Scientist: The target is an NYN domain-containing protein from an unclassified Arthrobacter.

Target sequence: MAVSSFKRRKIMERIAVFLDYGNVHMLGHDLFGHGMDKRDTYVNPRLLGDRVVGKRRNASELAGVFVFRGEPSKFRDSVGAATFRKQKSRWAADPLVTGTYLPLRYQDDRRPPKETGVDVRMSLNLVKAAQSGDYDAIVVFTGDGDCFPAIEDATQTGTRIEVAAWTDGTGFKGSLATALAVNRLGLWCHRLNDDDFWDCQDLPLPAAA

Starting minibinder: MLDNMSFDEIIEFIKRRFESAEDVEELIKEYRDILEEIYASDNGNEEVLERAFQLFMERRRELKAR

Computed backbone of the complex, before any changes:
């Protein structure tokens, strides 16, 4: 049939998935990790992107997974840095996975390091992606309430915005951004459970030598 | 002790450990213990780790299907 009809056929929607990786990893680990070491419960970004897209009602394909994460210092956390280097290499081999990594900010000895600036970078990239017209929908997986203004602005571009969260059925524990997106904006939330978490695990990495 | 085993012996040992689990909670505990043993062993390499992960995921599916 010639394009002159212009009537839409059933189309495959192109979906981007944005991952605030620290939240994705640690919120899932806290809910479903069953006492495992956090180094053994990393989520595979591609598998998670595929799982989220597979839950959508419309025929959909994953167009990209965008990972935002703090990078450990080899001087302050040599084991974490070695593991992260291997993870980056593994994920970079997948053409649909794009990582944006910023150095972790190390504070005093009593506090864990912070992902300073990661939420800002993710927020800027989210709004740009929503404005681009490249995607039929963008799914945002974050627990950080500081990203809510970016989620709100993204909805105003005309691109469909959805969210994803881990849940054991008792709510969005630890995810203020999800609660705000659902309750204030009425956004669809892809609820991911224990089976989703374990089905999307990344292959563990050997201990750094 | 994995240090005294060939690759095939290690894989069979891991398989037997996961088969002994009666539910998913027990399986995850066995998996945690196996990972610690792999990390501590000179014979615990990336191939062993990958195979252990695959066996864990297979056994988990079996227990969930009950």
């Amino acid at each position: 049939m010639a394009v002159s009809s212009f009537k839409r056929r059933k189309i495959m929607e192109r979906i981007a998935v944005f991952l605030d990786y620290g939240n994705v990893h640690m919120l899932g680990h806290d809910l479903f990790g069953h006492g495992m070491d956090k180094r053994d419960t990393y989520v595979n970004p591609r598998l998670l992107g595929d799982r989220v897209v597979g839950k959508r009602r419309n025929a959909s394909e994953l167009a990209g997974v965008f990972v935002f994460r703090g990078e450990p210092s080899k001087f302050r956390d040599s084991v974490g840095a070695a593991t992260f280097r291997k993870q980056k290499s593994r994920w970079a081999a997948d053409p649909l996975v794009t990582g944006t990594y910023l150095p972790l900010r190390y504070q005093d000895d009593r506090r864990p390091p912070k992902e300073t600036g990661v939420d800002v970078r993710m927020s800027l990239n989210l709004v740009k992606a929503a404005q681009s017209g490249d995607y039929d929908a963008i799914v945002v997986f974050t627990g950080d309430g500081d990203c809510f203004p970016a989620i709100e602005d993204a909805t105003q571009t005309g691109t469909r915005i959805e969210v994803a969260a881990w849940t054991d059925g008792t709510g969005f524990k630890g995810s203020l951004a999800t609660a705000l997106a659902v309750n204030r904006l009425g956004l669809w939330c892809h609820r991911l459970n224990d089976d989703d978490f374990w089905d999307c695990q990344d292959l563990p990495l050997p201990a750094a030598a | 002790m994995l240090d005294n085993m060939s690759f095939d012996e290690i894989i069979e040992f891991i398989k037997r450990r996961f088969e002994s689990a009666e539910d998913v909670e027990e399986l995850i505990k066995e998996y945690r213990d196996i990972l610690e043993e792999i990390y501590a062993s000179d014979n615990g390499n990336e191939e062993v780790l990958e195979r252990a992960f695959q066996l864990f995921m297979e056994r988990r599916r079996e227990l969930k299907a009950r």

All structures and binding outcomes here are computed, with no experiments behind them.

Is Tyr39Leu, in the binder's second helix, predicted to be enhancing, neutral or detrimental for affinity?

Colleague: Detrimental. Tyrosine hydrogen-bonds to target Asp40 and rests against Pro206 and Ala207, while leucine reaches only Pro206. Binder Arg60 also loses its salt bridge to target Asp194. Together, these losses may explain the drop in this design. The starting sequence remains the reference.

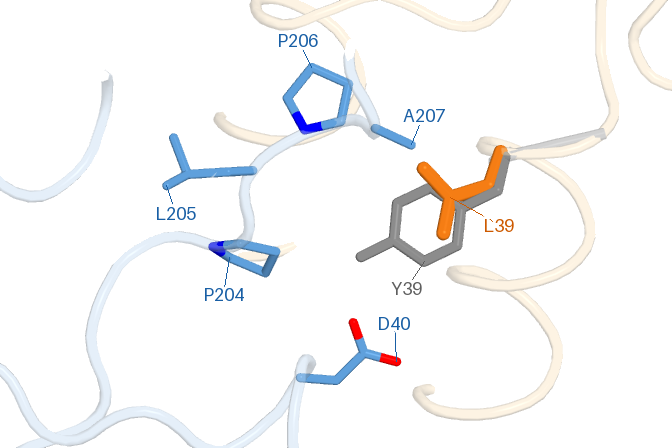
Tyr39Leu near target Asp40, Pro206 and Ala207, with the old side chain gray, the new one orange and target residues blue. These views use one predicted model apiece and draw its polar contacts as dashes; some don't hold up in repeat predictions, and the text doesn't count them.

Scientist: Does Glu50Leu, in the third helix, show enhanced predicted affinity?

Colleague: Yes, and it becomes the reference. Both side chains lie against target Leu203, so the benefit plausibly comes from removing a negative charge beside a nonpolar loop on an acidic surface.

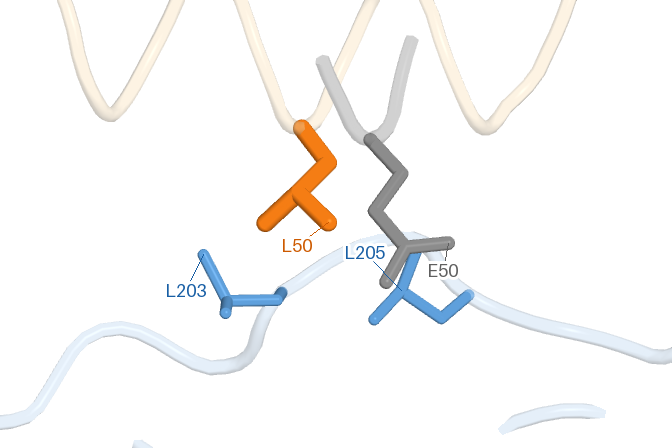
Glu50Leu beside target Leu203 and Leu205.

Scientist: Do Arg32Gly and Phe53Tyr together compromise recognition?

Colleague: No, predicted recognition improves, and both carry forward. Glycine gives up arginine's hydrogen bond to the backbone of target Gly35. Tyrosine keeps phenylalanine's contacts with target Gln201 and Leu203 and adds a hydrogen bond to the Trp198 backbone. Binder Ile28 and Tyr31 also settle against Trp198. The new hydroxyl may help, but neither mutation is tested alone.

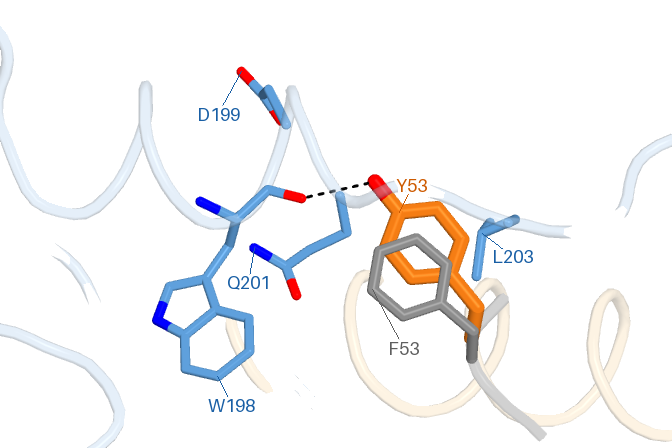
Phe53Tyr with target Trp198, Asp199, Gln201 and Leu203.

Scientist: How would you classify Tyr39Gln with Phe56Leu?

Colleague: Detrimental to predicted affinity. Glutamine hydrogen-bonds to target Asp40, which Tyr39 only grazes in this reference. Leu56, in the third helix, still meets target Trp198 but lacks phenylalanine's broad aromatic face. That could be the cost, though the pairing leaves it uncertain.

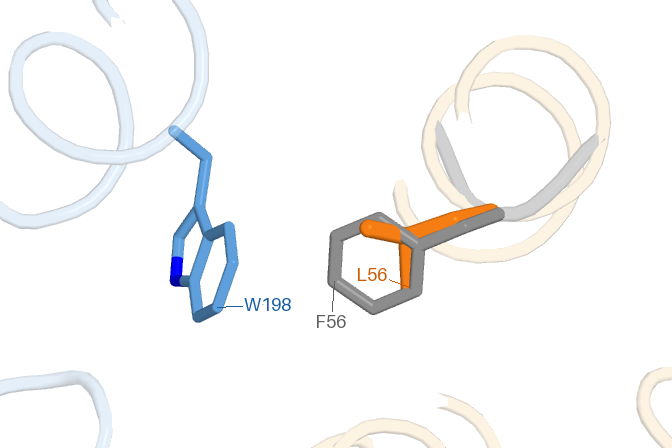
Phe56Leu beside target Trp198.

Scientist: Does Ile28Met with Leu35Trp, both in the second helix, bind better than the reference?

Colleague: No, predicted affinity is greatly diminished. Methionine keeps isoleucine's contacts with target Met36 and Trp198 and adds Gly33. Tryptophan lies against Asp40, as leucine does, and also hydrogen-bonds to it. Binder Arg60 loses some contact with target Asp195, but the contacts don't explain so large a fall.

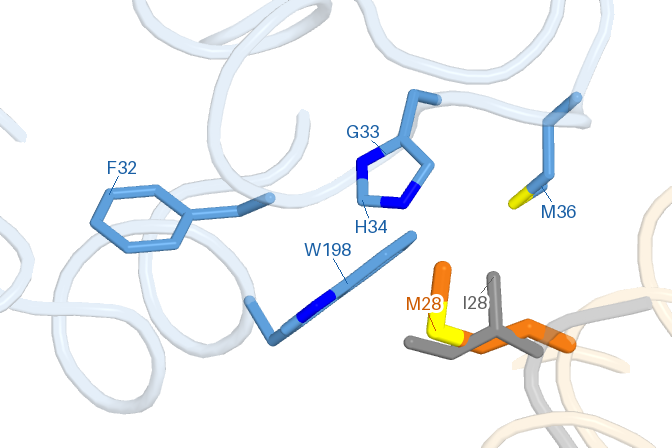
Ile28Met near target Gly33, Met36 and Trp198.

Scientist: Does Leu35Asp compromise recognition?

Colleague: Yes, severely in the prediction. Leucine sits against target Asp40, whereas the aspartate design has no reliable bound arrangement. Placing one carboxylate beside another probably causes repulsion and sacrifices nonpolar packing.

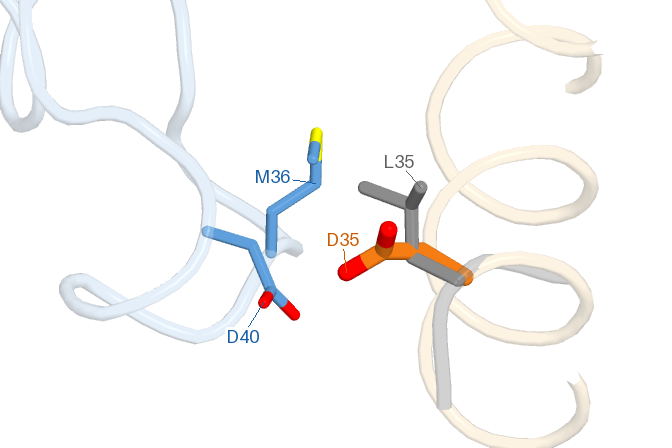
Leu35Asp, superimposed on the reference's pose, near target Met36 and Asp40.

Scientist: Is Leu49Glu, in the third helix, enhancing, neutral or detrimental?

Colleague: Neutral in the prediction, so the reference stands. Leucine only brushes target Pro204, and glutamate rests against it. This position seems peripheral enough to accept a charge.

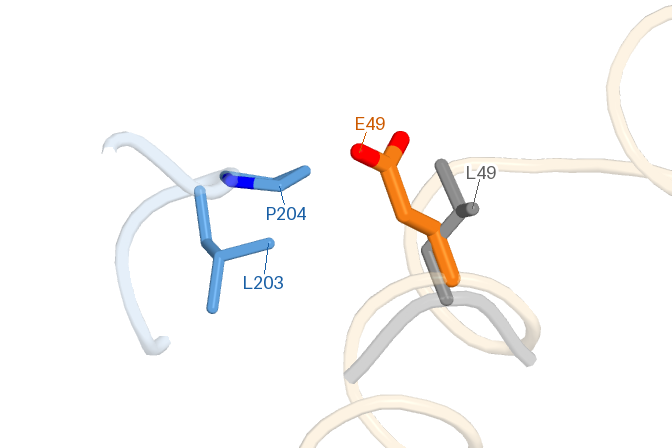
Leu49Glu beside target Leu203 and Pro204.

Scientist: Do Tyr39Arg, Leu50Phe and Met57Leu together enhance affinity?

Colleague: No, predicted affinity is comparable, and none is kept. Arginine forms a salt bridge with target Asp40 but approaches the target's own positively charged Arg39. Phe50 extends leucine's contact with target Leu205 to Pro206. Leu57, in the third helix, keeps methionine's contact with Trp198 but loses Asp199. Gains and losses may cancel, or all may be small.

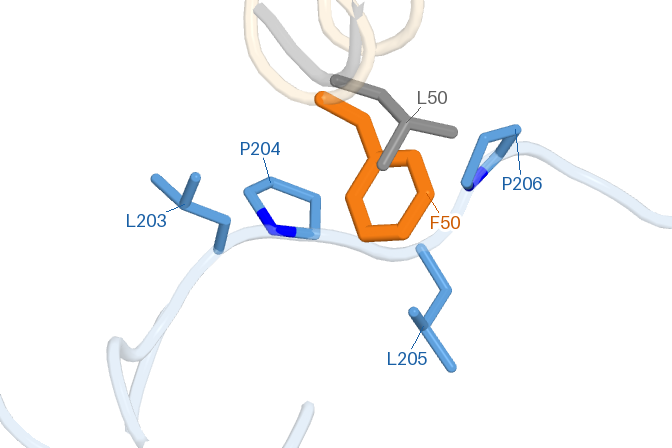
Leu50Phe along the target loop from Leu203 to Pro206.

Scientist: Does Tyr31Ile, in the second helix, compromise recognition?

Colleague: Yes, predicted recognition suffers greatly. Tyrosine spans target Met36 and Trp198, while isoleucine reaches only Met36. Binder Tyr53 also shifts, losing Gln201 and trading its backbone hydrogen bond from Trp198 to Asp40. The ring at 31 appears to support the surrounding interface.

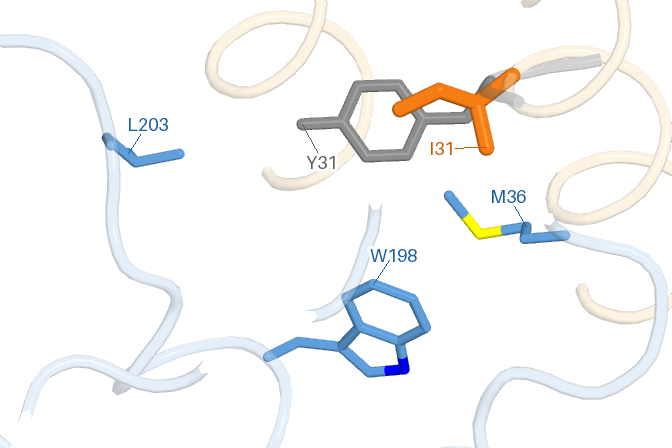
Tyr31Ile with target Met36, Trp198 and Leu203.

Scientist: How would you classify Tyr31Met with Leu50Ile?

Colleague: Strongly detrimental, as modelled. Methionine also touches target Met36 but misses Trp198, and binder Tyr53 again loses its hold on the Trp198 backbone and Gln201. Position 50 moves from target Leu205 to Pro204. The resemblance to Tyr31Ile suggests the missing ring is the main problem.

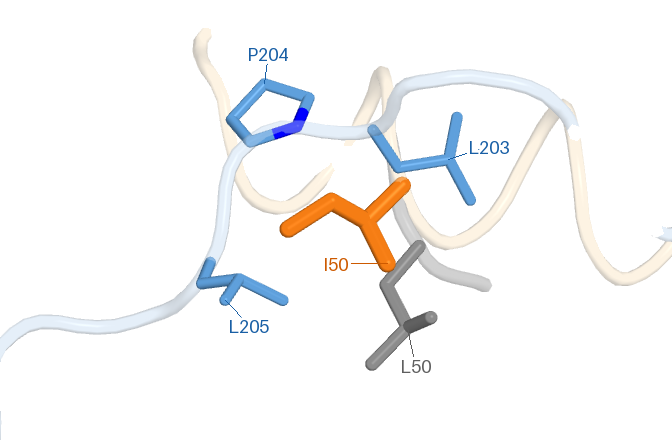
Leu50Ile near target Leu203, Pro204 and Leu205.

Scientist: Does the design with Tyr39His, Glu46Trp and Met57Ile show enhanced affinity?

Colleague: No, it is predicted to be comparable, so the reference stays. Histidine hydrogen-bonds to target Asp40. Trp46, in the third helix, exchanges glutamate's Pro204 contact for Leu205 and Pro206. Ile57 retains Trp198 but loses Asp199, which forms a salt bridge with binder Arg61. Extra bulk along the loop brings no evident net benefit.

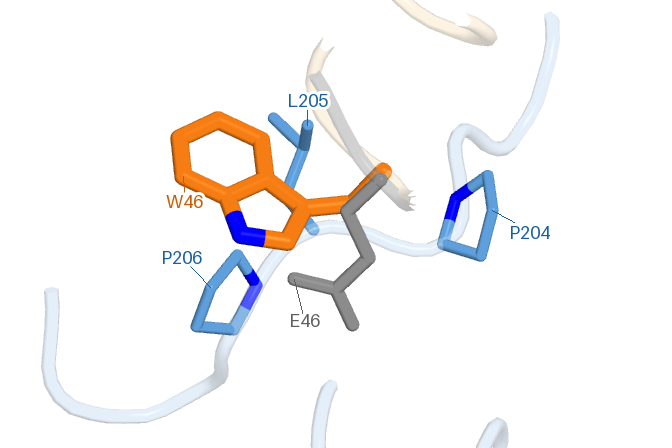
Glu46Trp beside target Pro204, Leu205 and Pro206.

Scientist: Do Glu36Gln and Phe56His compromise recognition?

Colleague: Yes, predicted recognition is weaker. Glutamine, in the second helix, replaces a negative charge near target Asp37 and Asp40 with a hydrogen bond to Asp40, which looks favorable. However, the smaller, more polar histidine scarcely reaches target Trp198. As with the Phe56Leu design, losing phenylalanine is the likelier cause, though it isn't isolated.

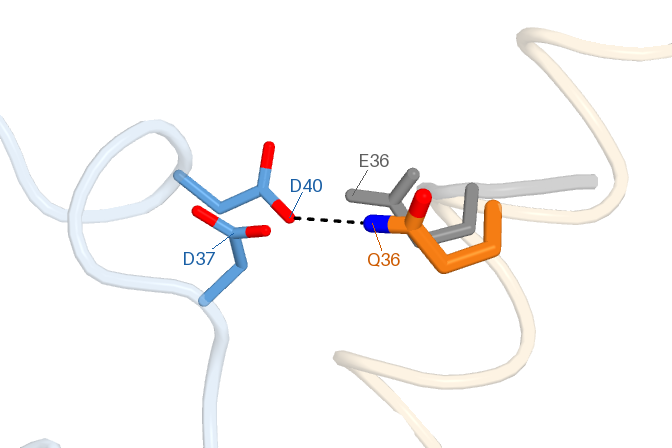
Glu36Gln near target Asp37 and Asp40.

Scientist: Are Tyr39Arg, Glu46Asp and Leu49Arg together enhancing, neutral or detrimental?

Colleague: Enhancing in the prediction, making this the new reference. Where tyrosine only skims target Asp40, arginine forms salt bridges with Asp37 and Asp40, despite lying against target Arg39. Asp46 keeps glutamate's contact with Pro204, and Arg49 meets that proline more fully than leucine does. Added positive charge may suit this acidic surface, but no single mutation can take the credit.

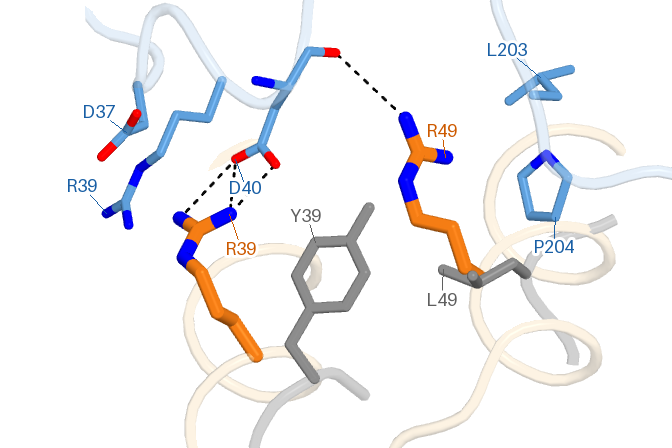
Tyr39Arg and Leu49Arg with target Asp37, Arg39, Asp40, Leu203 and Pro204.

Scientist: Does Arg39Ala with Leu50Val enhance affinity over that reference?

Colleague: No, predicted affinity is comparable, and neither is adopted. Alanine loses the salt bridges and makes no lasting contact. Valine rests on target Pro204 and Leu205, whereas leucine now only grazes Leu203 and Pro206. Either valine compensates, or the bridges are worth little once repulsion from target Arg39 is included.

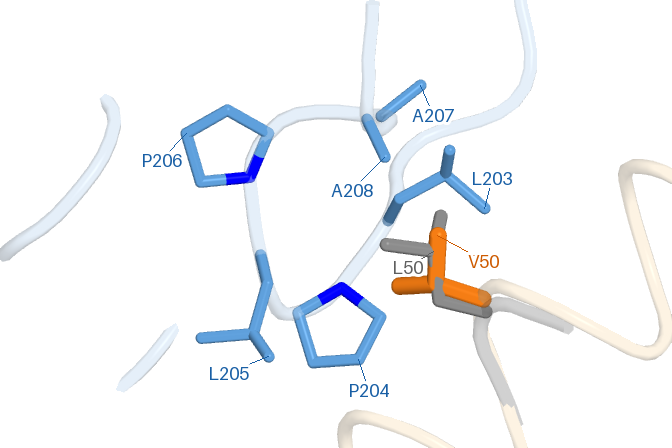
Leu50Val along the target loop from Leu203 to Ala208.

Scientist: Does Leu50Gln compromise recognition?

Colleague: No, predicted recognition is unaffected, so leucine stays. Glutamine lies against target Leu203 and Leu205, replacing leucine's light contacts. Tolerance of a polar, uncharged residue suggests that Glu50Leu helps mainly by removing charge.

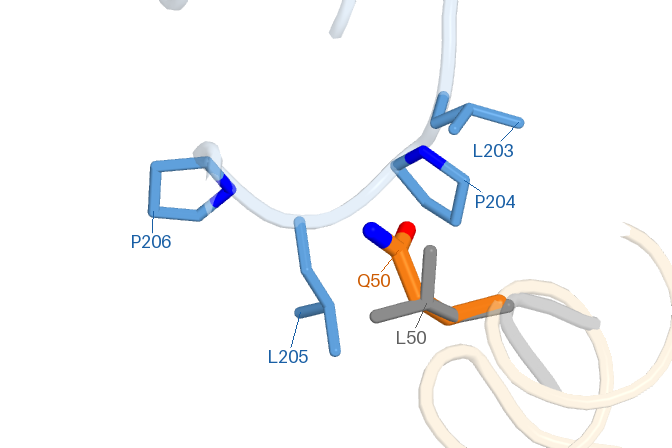
Leu50Gln near target Leu203, Pro204, Leu205 and Pro206.

Scientist: Which design is best overall?

Colleague: The one carrying Arg32Gly, Tyr39Arg, Glu46Asp, Leu49Arg, Glu50Leu and Phe53Tyr. It is predicted to bind far better than the start, with a confidently modelled interface.

Final sequence: MLDNMSFDEIIEFIKRRFESAEDVEELIKEYGDILEEIRASDNGNDEVRLRAYQLFMERRRELKAR

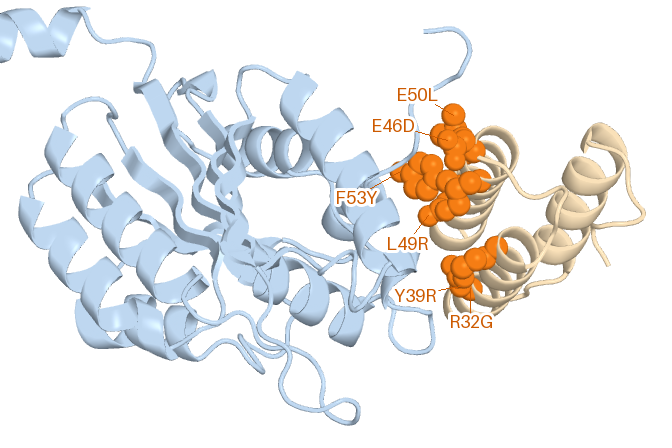
The final complex, with the target pale blue, the binder pale orange and side chains that differ from the start as orange spheres.

Scientist: What does this target want from a binder?

Colleague: The predictions favor a nonpolar and aromatic cluster around target Trp198 and Met36. Binder Ile28 and Tyr31 contact both, while Phe56 and Met57 lie against Trp198 and Tyr53 hydrogen-bonds to its backbone. The ring at 31 has the clearest support, and phenylalanine at 56 appears preferable to leucine or histidine. Leucine suits position 35, against target Asp40.

Around that cluster, binder Arg60 and Lys64 pair with target Asp194 and Asp195, though neither is varied. Binder Arg39 complements Asp37 and Asp40 but seems dispensable. Positions 46, 49 and 50, along the target loop from Leu203 to Pro206, are more forgiving, with an uncharged residue favored at 50.

The predictions argue against aliphatic replacements for Tyr31, aspartate at 35, glutamate at 50, and the bulkier pairing of Met28 with Trp35.